Q: What surface of the target does this nanobody cover?

A: A patch made mostly of loops on a thioredoxin domain-containing protein from flowering plants (Mesangiospermae). It offers aromatic rings, charged side chains and exposed backbone.

Q: The target sequence is: MGGKTKFSLKQMEGGEEPSWTEEDKSKELQGTGLKLPLNRHGNLKSASSDQKLTLILQSIRSSKTPAVINYGASWCHVCSQILPKFCQFSNNFRRLSFVYADIDECPETTQHIRYTPTFHFFRDGERVDEMLGAGEERLQDRLWLHS

The starting nanobody is: QVQLVESGGGLVQAGGSLRLSCAASGLTSSLIMMAWFRRAPGKEREFVAAIILKSGRIYYADSVKGRFTISRDHAKNTVSLQMNSLRPEDTAVYYCAARGGQGGFEVDNEDFYDYWGQGTRVTVSA

How are candidates compared?

A: Each is judged against the template, the best design so far. Every structure and effect on binding here comes from computation, not experiment. Numbering runs sequentially along each chain, without an antibody scheme.

Q: In the binder's CDR3, Phe105 rests against target Trp75 and shares a backbone hydrogen bond with Thr116. Does F105D weaken or strengthen the grip?

A: It is predicted to weaken it. The aspartate cannot be placed reliably, but a small, charged group is probably a poor partner for a tryptophan ring.

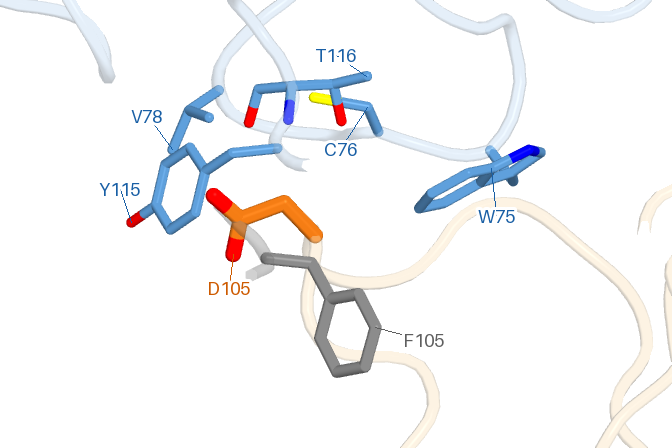
F105D near target Trp75, Tyr115 and Thr116, with the old side chain gray, the new one orange and target residues blue. Dashes in these pictures mark polar contacts in a single prediction; the description keeps to bonds found in a majority of the models.

Q: In CDR2, Arg57 touches target Ile103 and hydrogen-bonds to its backbone, and to both backbone and side chain of Thr110. Is R57K likely to reinforce the interaction?

A: No, predicted binding is about the same, so arginine stays. Lysine keeps the bonds to target Thr110 and exchanges Ile103 for contact with Pro107, apparently an even trade.

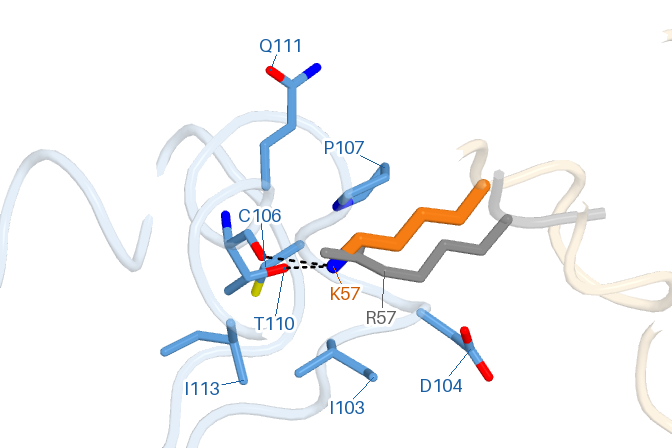
R57K beside target Ile103, Pro107 and Thr110.

Q: CDR3's Val107 lies against target Arg114, their backbones hydrogen-bonded. How's binding affected by V107Y?

A: Negatively, in the prediction. The tyrosine's position is uncertain; its bulk may disturb a backbone pairing that compact, branched valine suits.

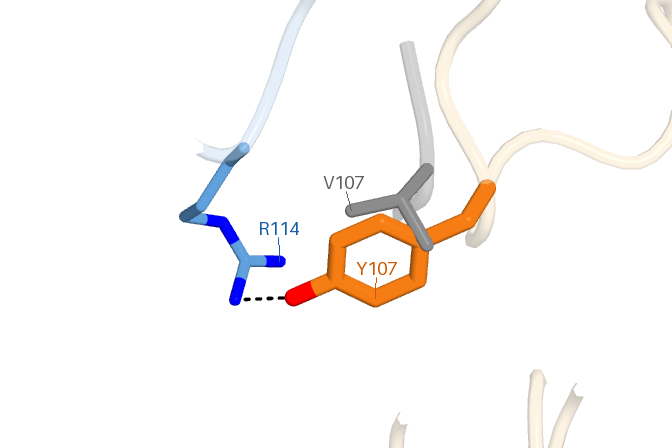
V107Y beside target Arg114.

Q: Ile32 in CDR1 contacts target Trp75. With I32Y, would the complex be more or less stable?

A: About equally stable, as modelled, so isoleucine remains. The tyrosine has no dependable placement, leaving this tolerance unexplained.

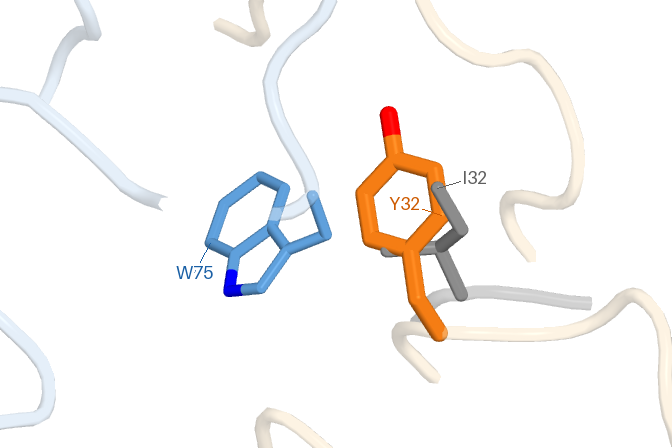
I32Y next to target Trp75.

Q: CDR2's Ser55 touches target Asp104 and hydrogen-bonds to it. Does S55G loosen or tighten the grip?

A: It is expected to loosen it. The new geometry is unclear, but glycine has no hydroxyl to offer the carboxylate and may make the loop floppier.

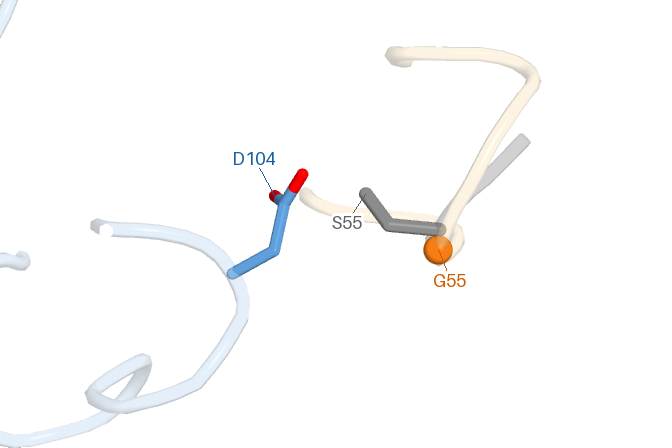
S55G next to target Asp104.

Q: Back to binder Phe105, with its contact to target Trp75 and backbone bond to Thr116. Is F105L likely to reinforce the interaction?

A: Yes, reinforcement is predicted, and this candidate becomes the template. Leucine keeps both interactions, fits against target Arg114, Tyr115 and Thr116, and adds a hydrogen bond from its backbone to Thr116. Its branched shape may settle in better than a flat ring, while retaining the hydrophobicity that aspartate lacks.

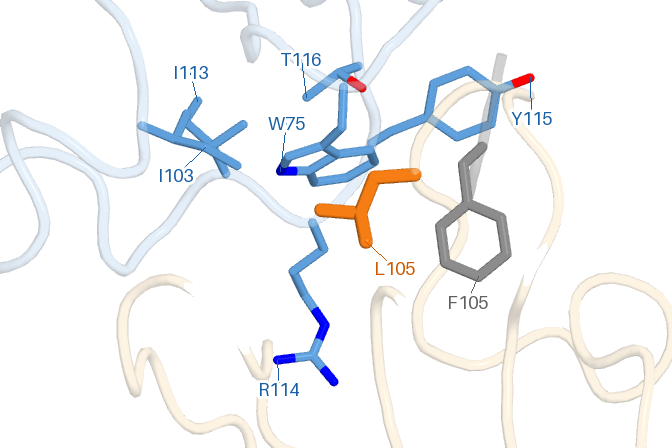
F105L among target Trp75, Arg114, Tyr115 and Thr116.

Q: Asp108 in CDR3 forms a salt bridge with target Arg114. How's binding affected by D108Y?

A: Very negatively, by the computation. Where the ring would sit is unresolved, but neutral tyrosine cannot make the salt bridge, which likely explains much of the loss.

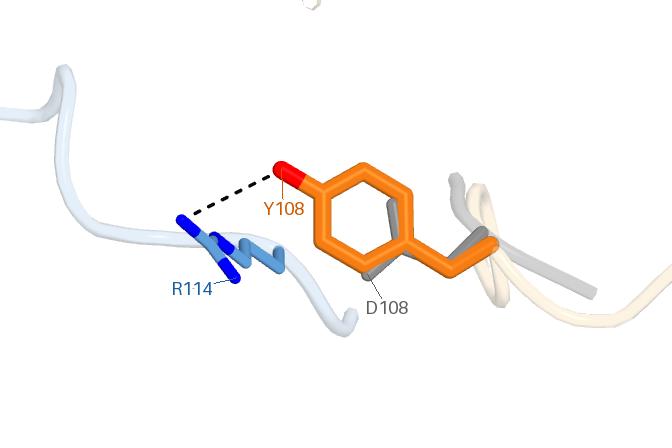
D108Y beside target Arg114.

Q: Binder Arg57 now hydrogen-bonds to the target backbone at Ile103, Thr110 and Ile113 and to the Thr110 hydroxyl, while leaning on Ile103 and Thr110. Would R57F make the complex more or less stable?

A: Far less stable, as predicted. Phenylalanine finds no well-defined position, plausibly because its ring cannot donate hydrogen bonds to this cluster of oxygens.

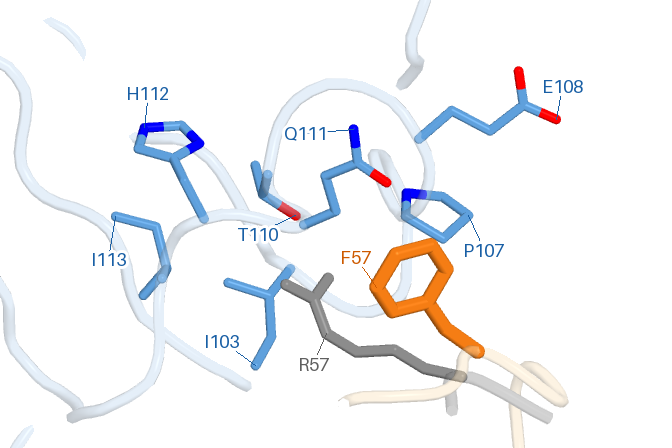
R57F near target Ile103, Thr110 and Ile113.

Q: Binder Asp108 pairs with target Arg114. Does D108E weaken or strengthen the grip?

A: It weakens the predicted grip. Glutamate still makes the salt bridge, so the contacts alone don't explain it. The longer chain may fit less comfortably or lose more freedom on binding.

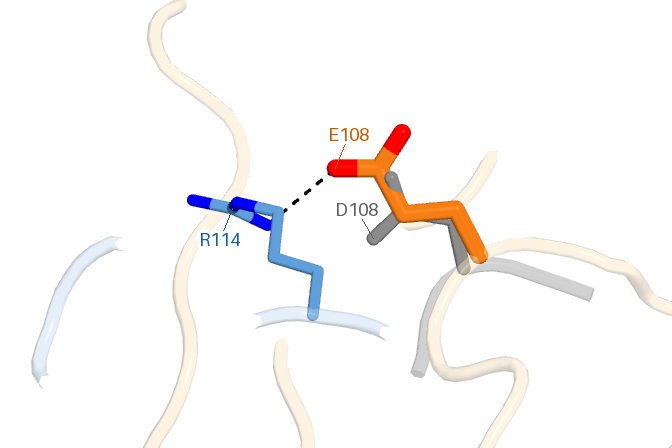
D108E with target Arg114.

Q: CDR3's Gln102 shares a backbone hydrogen bond with target His77. Is Q102T likely to reinforce the interaction?

A: No, it is expected to stay as is, and glutamine is kept. Threonine makes the same bond, presumably because that needs no particular side chain.

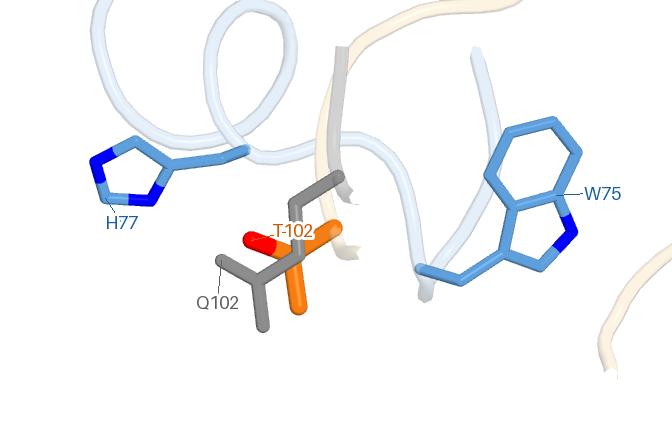
Q102T near target Trp75 and His77.

Q: Glu106 in CDR3 sits against target Tyr115. How's binding affected by E106D?

A: Positively, in the prediction, so E106D joins F105L in the template. Aspartate touches the same tyrosine, leaving no obvious explanation in the contacts. Perhaps the shorter chain holds its charge more favorably near target Arg114.

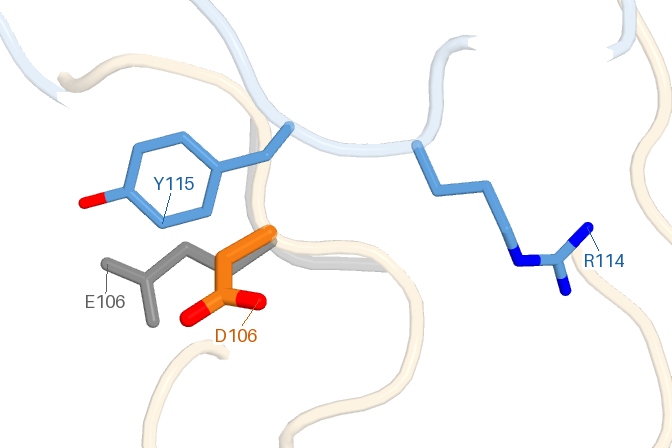
E106D beside target Arg114 and Tyr115.

Q: Binder Gln102 still has its backbone bond to target His77. With Q102L, would the complex be more or less stable?

A: About equally stable, as computed, and the template stands. Leucine only grazes His77 and the bond disappears, suggesting that it contributes little.

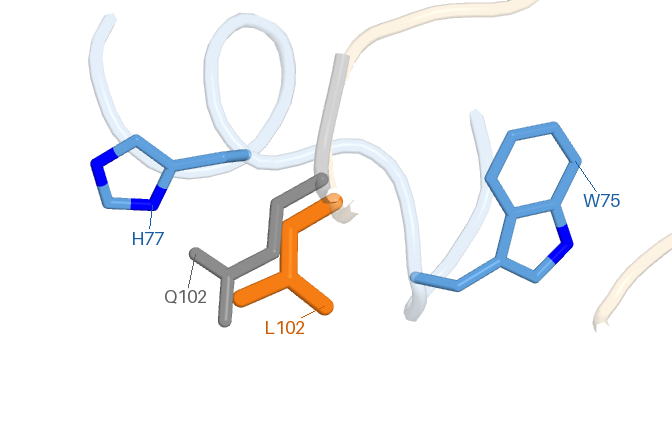
Q102L near target Trp75 and His77.

Q: CDR2's Tyr59 hydrogen-bonds to the backbone of target Ile113 and lies against Arg114. Does Y59S weaken or strengthen the grip?

A: It weakens the modelled grip. Serine merely brushes target Gln111 and Ile113, and is probably too short to replace either tyrosine interaction. Binder Arg57 also shifts, resting against target Pro107 and bonding to the backbone of Ile113 instead of Pro107, which apparently fails to compensate.

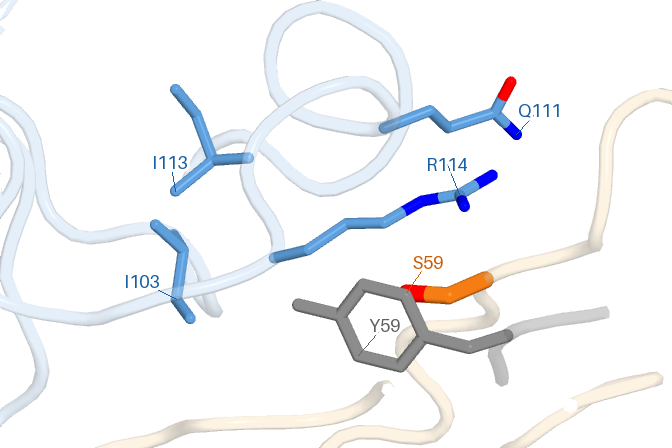
Y59S near target Gln111, Ile113 and Arg114.

Q: Binder Asp106 contacts target Tyr115. Is D106R likely to reinforce the interaction?

A: No, it is predicted to undermine it. Arginine still touches Tyr115, and binder Arg57 gains contact with target Thr110, so lost contacts aren't the explanation. Repulsion from nearby target Arg114 is plausible, since both acidic residues fare better here or belong to earlier templates, though glutamate and arginine are not directly compared.

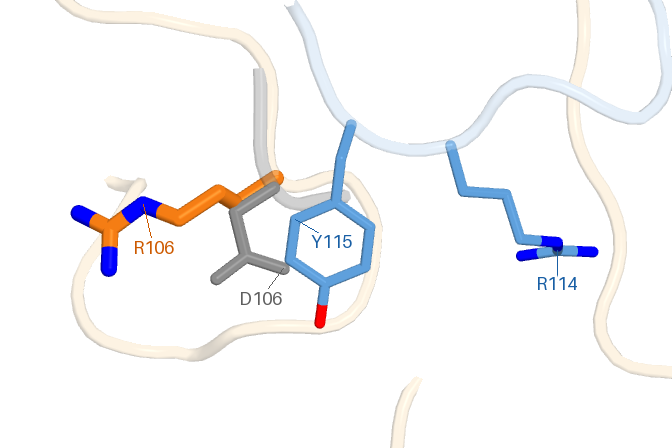
D106R beside target Arg114 and Tyr115.

Q: In this template, binder Arg57 touches target Ile103 and hydrogen-bonds to the backbones of Ile103, Pro107 and Thr110, plus the Thr110 hydroxyl. How's binding affected by R57K here?

A: Positively, as predicted, and lysine is carried forward. It nestles against target Ile103 and Pro107 and keeps all those bonds except the one to Ile103. Binder Ile52 also gains contact with target Asp104, and the backbone of binder Ile58 bonds to target Gln111, so lysine may let CDR2 seat more closely. The same substitution is neutral without F105L and E106D, which suggests that its value depends on the surrounding design.

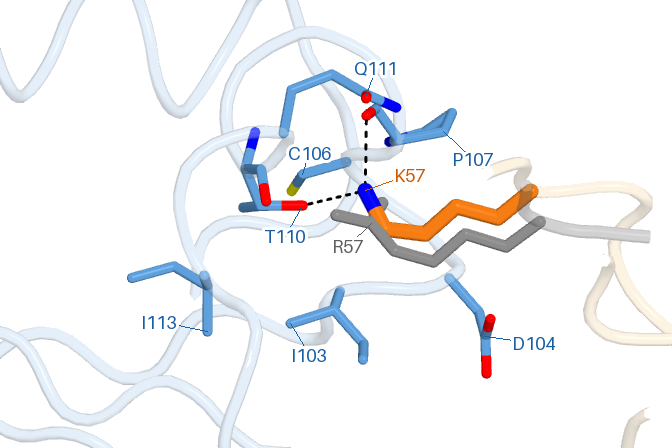
R57K among target Ile103, Asp104, Pro107, Thr110 and Gln111.

Q: Which candidate is best overall?

A: The one combining F105L, E106D and R57K. Its predicted binding is far better than the start's, and its interface is modelled with confidence. Its sequence is: QVQLVESGGGLVQAGGSLRLSCAASGLTSSLIMMAWFRRAPGKEREFVAAIILKSGKIYYADSVKGRFTISRDHAKNTVSLQMNSLRPEDTAVYYCAARGGQGGLDVDNEDFYDYWGQGTRVTVSA

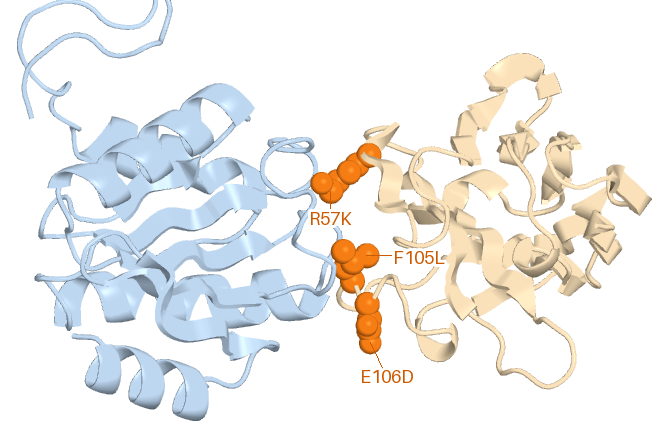
The whole final complex, with the target pale blue, the binder pale orange and the side chains changed by R57K, F105L and E106D as orange spheres.

Q: What does this target want from a binder?

A: The predictions favor a CDR3 fitted closely to target Trp75 and the stretch from Arg114 to Thr116. That means hydrophobic leucine at binder position 105, compact valine at 107, and short, acidic aspartates at 106 and 108. In CDR2 they favor hydrogen-bond donors: Ser55 for target Asp104, a positively charged residue at 57 for the oxygens around target Thr110, and Tyr59 to reach target Ile113 and Arg114. Lysine leads at 57 once the CDR3 substitutions are present.

Binder positions 32 and 102 tolerate the substitutions tried. The predictions argue against aromatic rings at 57, 107 and 108, aspartate at 105, arginine at 106, a longer acid at 108, and trimming the side chains at 55 or 59.